# Redesigning a minibinder for a nucleoside triphosphate pyrophosphohydrolase

The starting design is a 90-residue minibinder that lays its first helix and first strand against the target, a nucleoside triphosphate pyrophosphohydrolase from Rhodobacterales. All structures and binding outcomes here are computed, not measured.

Target sequence: MTTAQMTFNGAKLALFVGRRLLVIERDDFAHIPYPGHWDFPGGGREGQETPEACALRETREEVGLEVDVSAITWRQSYERRNGRVWFFAAHLPAQRERDIVLGDEGQGWALVTPQWYLDHPLAVPHFADYLRQYLAHADGHAGPKRICR

Starting design: VSEELKKFLLVQKKFNKVVRKNKKLLGIKHTMPIDDGLLLKVKDSDLEVEVTKEELFKIWDEVKDIKDEEEYAEKVVERIKEIKDRKLAQ

In silico complex, binder last:
Amino acid sequence: MTTAQMTFNGAKLALFVGRRLLVIERDDFAHIPYPGHWDFPGGGREGQETPEACALRETREEVGLEVDVSAITWRQSYERRNGRVWFFAAHLPAQRERDIVLGDEGQGWALVTPQWYLDHPLAVPHFADYLRQYLAHADGHAGPKRICR
Amino acid sequence: VSEELKKFLLVQKKFNKVVRKNKKLLGIKHTMPIDDGLLLKVKDSDLEVEVTKEELFKIWDEVKDIKDEEEYAEKVVERIKEIKDRKLAQ
Repeated sequence: MTTAQMTFNGAKLALFVGRRLLVIERDDFAHIPYPGHWDFPGGGREGQETPEACALRETREEVGLEVDVSAITWRQSYERRNGRVWFFAAHLPAQRERDIVLGDEGQGWALVTPQWYLDHPLAVPHFADYLRQYLAHADGHAGPKRICR
Repeated sequence: VSEELKKFLLVQKKFNKVVRKNKKLLGIKHTMPIDDGLLLKVKDSDLEVEVTKEELFKIWDEVKDIKDEEEYAEKVVERIKEIKDRKLAQ
């Protein structure tokens, strides 16, 4: 574990519930970055938490879902102007939709196909790029069954 | 991405926000975009109503020139409620 991996600004989670991607709406204040855009669960680091713990804590806080770290299937970090950000992907069974709890009555969320996000004029551009990278990776790892656990 | 698809996605977002701000009036517990419309989850039940892309565009044509925000929102809610009530009665 390098110091660079322990230093990060925030973490995001591309969370799939069944075949659909969970996205949340950013606040629509003109002074914030990407106002009103569709975003992923996640946020800034608190205390000494790991990037995984950060993304999962924010997911619980924002949409009420407890996601085990073992559900994370992809881990990638990116250097941004203001520091390192992590982007994770995780998959839950479709029935977990019942567990989603709106954390803020003013906050929007949706379950949509990845293509819906990629086509959206208000998708955050760099998150769309990260999502494309994950989807390309996932297609490459859909090969023969090698997992007997 | 076609200009019609972009228009749909923006209209969908605008109407979802109006509906979300009026959930109690509409008797729903949640509203969200789906790939081809809006999904309304009915309060105190497992029932769902889909407002289709075609229905959203029909409402948009009716409200797009309304400049008063309150009048705009009232019309959108009225039309969404009519659709919800009709589909639930089936």

The binder's first helix runs past the target's Trp116, Asp119, His120, Pro121 and Leu122, then forms salt bridges with the acidic Glu25 and Asp28. Its first strand lies against the target's Trp109, Ala110 and Trp38, and the following loop meets Thr113. Each round changes the binder, starting from the best design so far, and is compared with that design.

## Round 1: lysine in place of Leu5, valine in place of Thr31

Leu5, in the first helix, rests against the target's Asp119. Thr31, in the first strand, only grazes the target's Trp109. What do a positive charge and a small nonpolar side chain do here?

Result: The pair is predicted to bind better, and both changes are kept. Lys5 stays against Asp119 and adds a salt bridge, while Val31 still just brushes Trp109. The binder's His30 gains a backbone hydrogen bond from the target, though Lys13 and Arg20 lose some contacts. Charge pairing is a plausible reason, but neither change is tested alone.

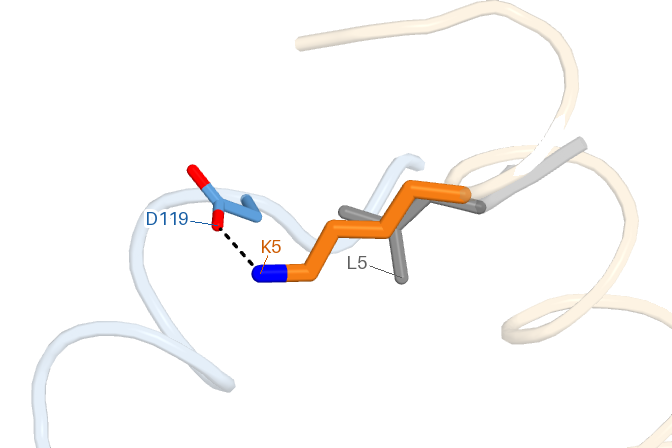
Lysine in place of Leu5 beside the target's Asp119, with the old side chain gray, the new one orange and target residues blue. Throughout, dashed lines are the polar contacts of just the one model drawn; the text follows the consensus of the predictions, so the two can differ.

## Round 2: asparagine in place of Arg20, glycine in place of Pro33

Arg20, in the first helix, forms a salt bridge with the target's Glu25 and touches Gly108. Pro33, in the first strand, nestles against the target's Trp38, Ala110 and Trp116. How do smaller residues fare?

Result: This is expected to hurt badly, and the variant cannot be placed reliably on the target. Losing a charge pair or losing a rigid ring against the tryptophans could each be responsible.

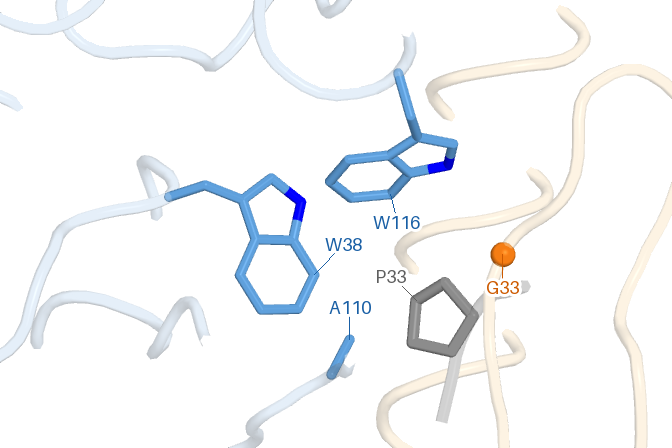
Glycine in place of Pro33, with the target's Trp38, Ala110 and Trp116.

## Round 3: isoleucine in place of Lys6

Lys6, in the first helix, leans on the target's Pro121. Does a branched, nonpolar residue suit that spot?

Result: Predicted binding is better, so Ile6 is carried forward. It touches Pro121 only lightly, and the binder's Leu10 loses contact with the target's Leu122, so the contacts do not explain the gain.

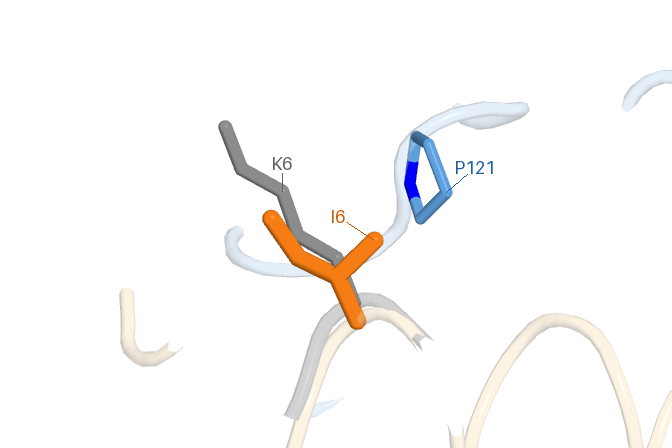
Isoleucine in place of Lys6, near the target's Pro121.

## Round 4: lysine in place of Val31

Val31 sits at the fringe of the interface, skimming the target's Trp109. Can this strand position take a long, charged side chain?

Result: The variant is predicted to bind far worse. Lys31 makes only glancing contact with the target's Gly108 and Trp109, while the binder's Arg20, His30 and Pro33 each lose an interaction. Valine favors strand geometry, so it may help hold its neighbors in position.

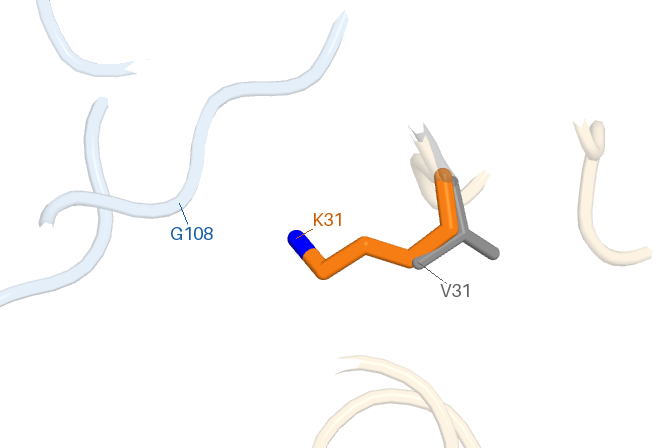
Lysine in place of Val31, near the target's Gly108.

## Round 5: valine in place of Leu9

Leu9, in the first helix, fits among the target's Trp116, Asp119, His120 and Pro121. What happens when it is shortened?

Result: Valine is expected to hurt a great deal. It keeps His120 and Pro121 and picks up Leu122, but no longer reaches Trp116 or Asp119. The binder's Val1 and Lys5 also let go of Asp119, despite new contacts elsewhere. Leucine's reach probably seats this end of the helix.

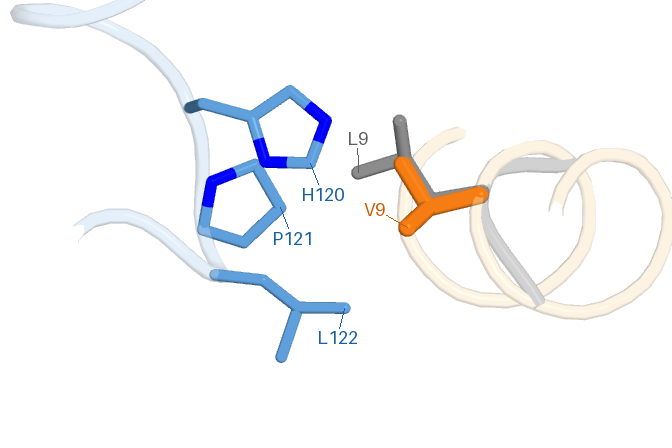
Valine in place of Leu9, with the old binder laid onto the new pose and the target's His120, Pro121 and Leu122 drawn.

## Round 6: isoleucine in place of Leu10, methionine in place of Gln12

In the same helix, Leu10 lies against the target's Pro121, and Gln12 hydrogen-bonds to the target's Trp116. How do a reshaped side chain and a less polar one fare together?

Result: Predicted binding is much worse, with no trustworthy arrangement of the complex. Methionine lacks glutamine's hydrogen-bonding amide, and isoleucine suits helices less well than leucine, but their effects cannot be separated.

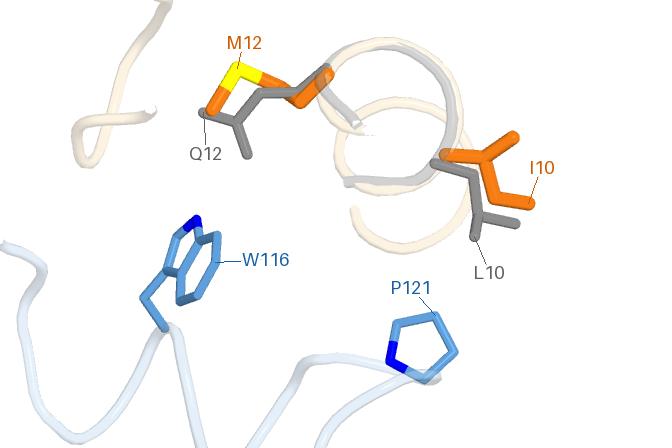
Isoleucine in place of Leu10 and methionine in place of Gln12, laid onto the earlier design's pose, with the target's Trp116 and Pro121.

## Round 7: tyrosine in place of Leu10

Leu10 offers the target's Pro121 a nonpolar surface. Aromatic rings often stack against proline, so what does tyrosine do?

Result: The design is predicted to bind worse. Tyr10 makes no lasting contact with the target, suggesting that its ring cannot settle where leucine does.

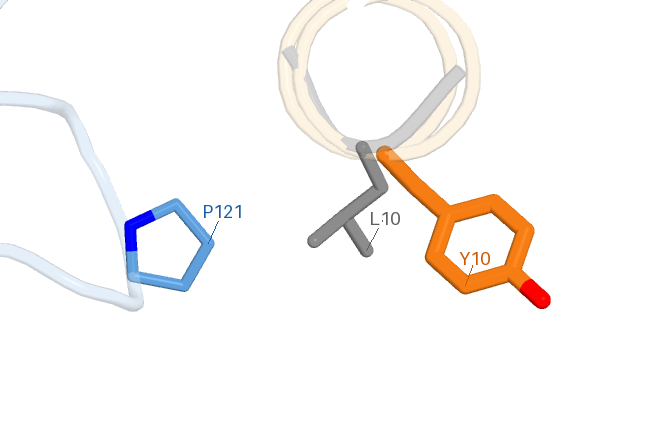
Tyrosine in place of Leu10, with the target's Pro121.

## Round 8: leucine in place of Asn16

Asn16, in the first helix, brushes the target's Glu25 and Trp38. Does a hydrophobic side chain make a difference?

Result: Predicted binding is about the same, and the change is not kept. Leu16 settles against Trp38, and the binder gains contacts with the target's Leu102 and Gly103. However, the binder's Asp35 loses its hydrogen bond to the backbone of the target's Thr113, so gains and losses may cancel.

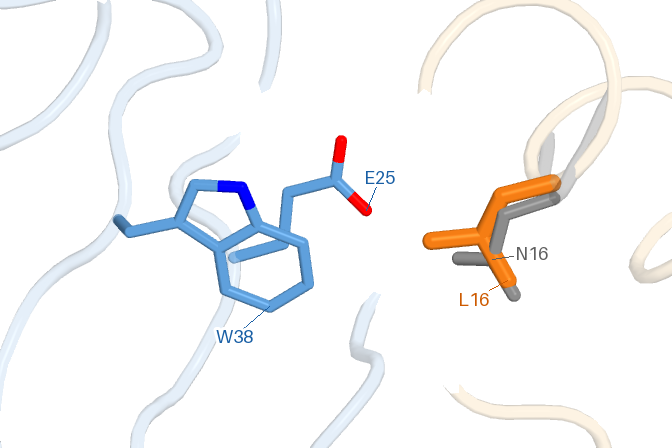
Leucine in place of Asn16, beside the target's Glu25 and Trp38.

## Round 9: serine in place of Ala89

Ala89, in the third helix, has no consistent contact with the target. Does adding a hydroxyl matter?

Result: No real change is predicted, and alanine stays. Ser89 is likewise away from the interface, which probably explains why.

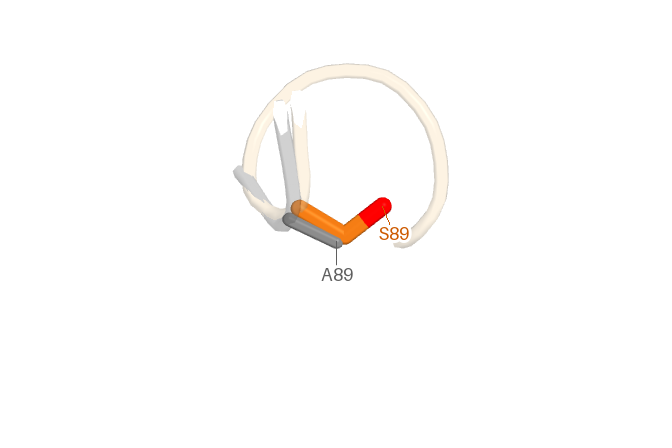
Serine in place of Ala89, with no target residue close enough to draw.

## Round 10: phenylalanine in place of Leu10

Leu10's partner is still the target's Pro121. How does a ring without tyrosine's hydroxyl fare?

Result: Phenylalanine is also expected to hurt. It fails to hold any target contact, which points to the ring's bulk or shape more than to tyrosine's polarity.

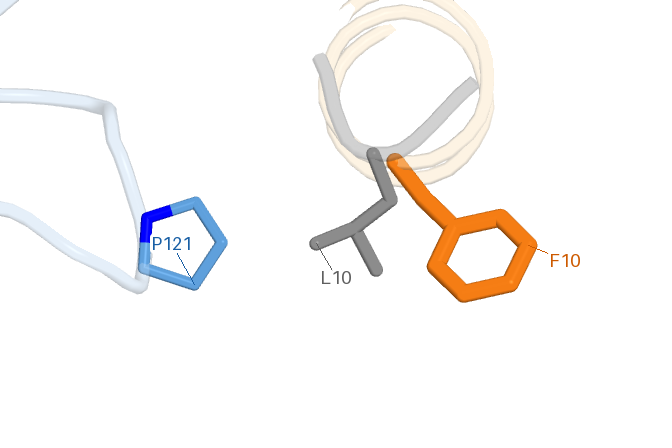
Phenylalanine in place of Leu10, with the target's Pro121.

## Round 11: arginine in place of Leu10

Arginine is longer and more flexible than Leu10, and positively charged. What does it do beside the target's Pro121?

Result: This variant is predicted to bind far worse. Arg10 only skims Pro121, which offers no complementary charge and seems better matched by a compact nonpolar neighbor.

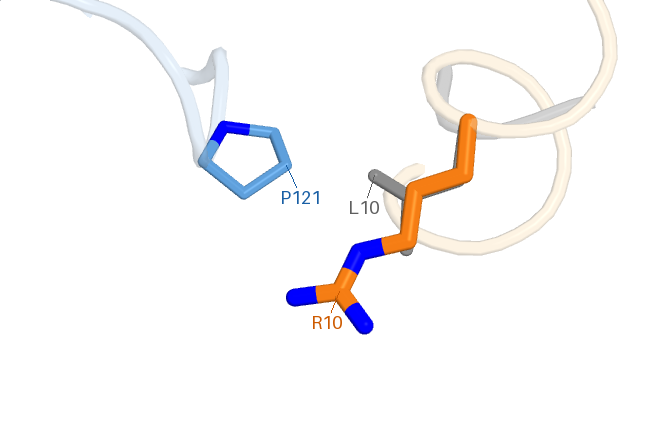
Arginine in place of Leu10, near the target's Pro121.

## Round 12: histidine in place of Lys13, glutamate in place of Asn16

Lys13, in the first helix, forms a salt bridge with the target's Glu25, hydrogen-bonds to the Gly36 backbone and touches Leu122. Asn16 lightly contacts the target's Glu25 and Trp38. What follows from a small ring and an acid?

Result: The pair leaves predicted binding roughly unchanged and is set aside. His13 keeps only Leu122, and Glu16 brings a like charge close to Glu25. New hydrogen bonds from the binder's Arg20 and Lys23 to the target's backbone may compensate.

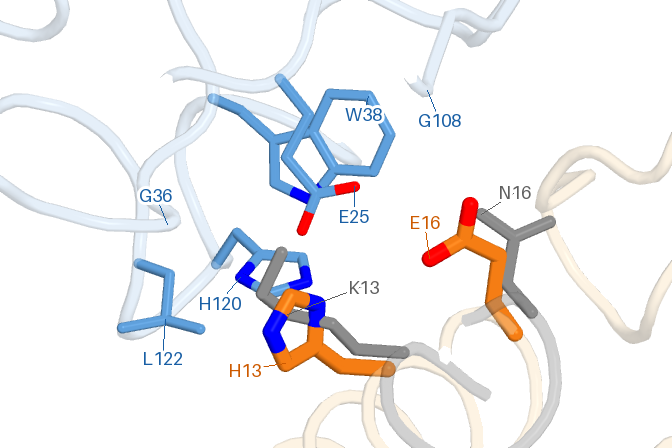
Histidine in place of Lys13 and glutamate in place of Asn16, with the target's Glu25, Gly36, Trp38, Gly108, His120 and Leu122.

## Round 13: glutamine in place of Lys24

Lys24, late in the first helix, has no regular partner on the target. Does removing its charge matter?

Result: The prediction hardly moves, so lysine remains. Gln24 finds no partner either, consistent with a position that contributes little.

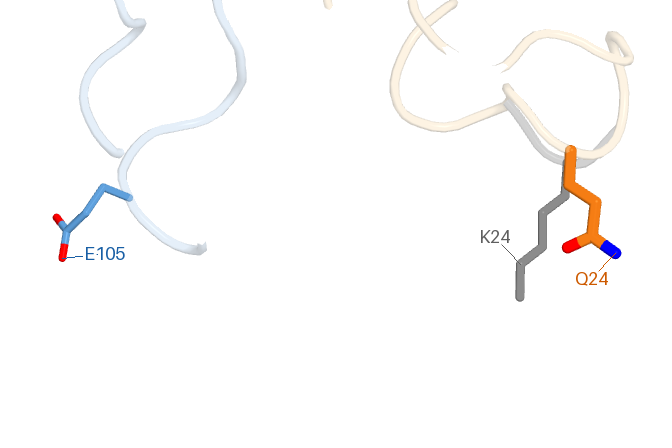
Glutamine in place of Lys24, with the target's Glu105.

## Round 14: alanine in place of Asp35

Asp35, in the loop after the first strand, sits against the target's Thr113 and hydrogen-bonds to both its side chain and its backbone. What does trimming it to a methyl group do?

Result: Alanine is expected to hurt. Its side chain cannot accept hydrogen bonds and loses touch with the target, probably freeing this edge of the interface.

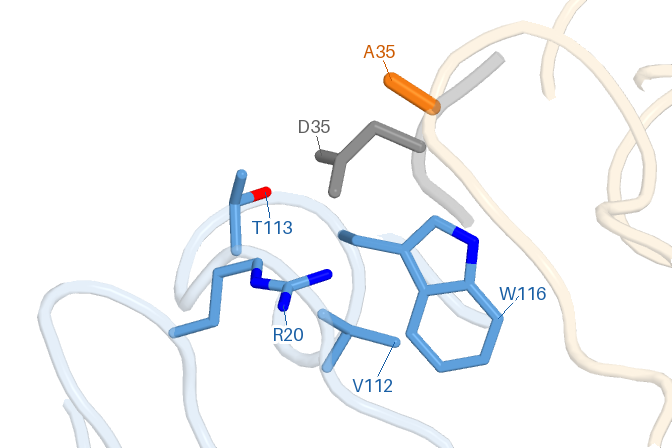
Alanine in place of the binder's Asp35, with the target's Arg20, Val112, Thr113 and Trp116.

## Round 15: aspartate in place of Leu10

Leu10 lies against the ring of the target's Pro121. How does a short, negative side chain compare?

Result: Predicted binding is far worse. Asp10 keeps no dependable target contact. With the other changes here, this suggests that both leucine's shape and its nonpolar character matter.

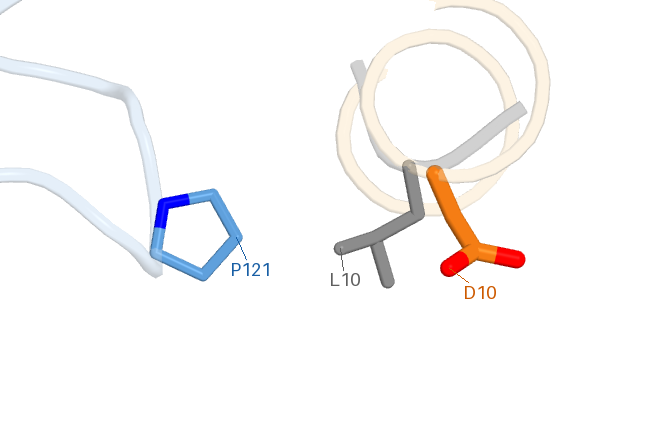
Aspartate in place of Leu10, with the target's Pro121.

## Round 16: tyrosine in place of Lys13

Lys13 pairs with the target's Glu25, hydrogen-bonds to the Gly36 backbone and contacts Leu122. What happens when a large ring tipped with a hydroxyl replaces the charge?

Result: Tyrosine is expected to help, and it is kept. Tyr13 hydrogen-bonds to Glu25 and the Gly36 backbone while fitting against both residues and against Trp38, His120 and Leu122. The binder's Lys17 gains a salt bridge with Glu25, and Arg20 regains its hydrogen bond to the target's Gly106 backbone. Tyrosine probably fills the site more fully than lysine while reaching polar partners that histidine misses.

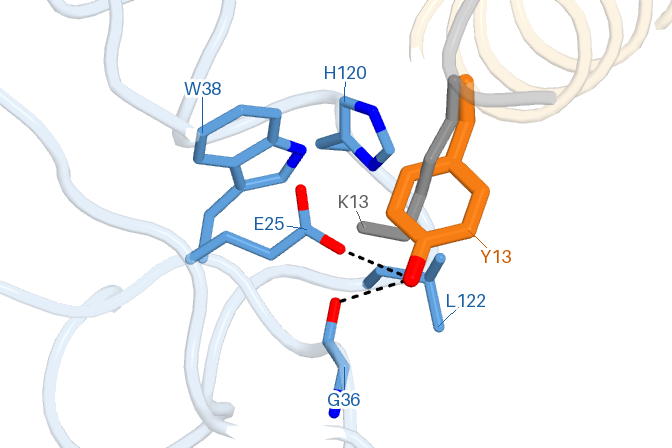
Tyrosine in place of Lys13, among the target's Glu25, Gly36, Trp38, His120 and Leu122.

## The final design

The best design overall carries Lys5, Ile6, Tyr13 and Val31. It is predicted to bind far better than the starting design, with a confidently modelled interface.

Final design: VSEEKIKFLLVQYKFNKVVRKNKKLLGIKHVMPIDDGLLLKVKDSDLEVEVTKEELFKIWDEVKDIKDEEEYAEKVVERIKEIKDRKLAQ

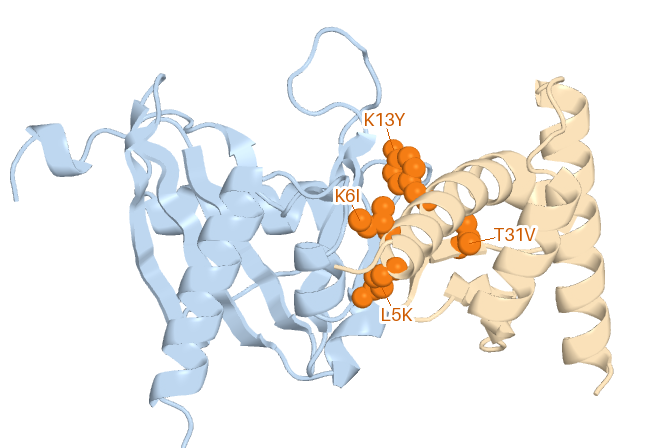
The whole final complex, with the target pale blue, the binder pale orange and side chains that differ from the start as orange spheres.

## What this target wants

The predictions favor a nonpolar core on the binder's first helix: Leu9 reaching the target's Trp116 and His120, Leu10 against Pro121, and Tyr13 combining close packing near Trp38 with hydrogen bonds to Glu25 and Gly36. Isoleucine is preferred to lysine at binder position 6, for unclear reasons.

Around that core, they favor a hydrogen-bond acceptor such as the binder's Asp35 facing Thr113. The best model also sets positive residues against the target's acids: Lys5 with Asp119, Lys17 with Glu25 and Asp28, and Arg20 with Glu25. The binder's Gln12 hydrogen-bonds to Trp116, and His30, Met32 and Pro33 cover the surface around Trp109 and Ala110. Lys5, Gln12, Arg20 and Pro33 are changed only in pairs, so their individual importance is uncertain.

The predictions argue against shortening Leu9, putting aromatic or charged residues at binder position 10, placing lysine at 31, or removing Asp35's carboxylate. The changes tried at binder positions 16, 24 and 89 make little predicted difference.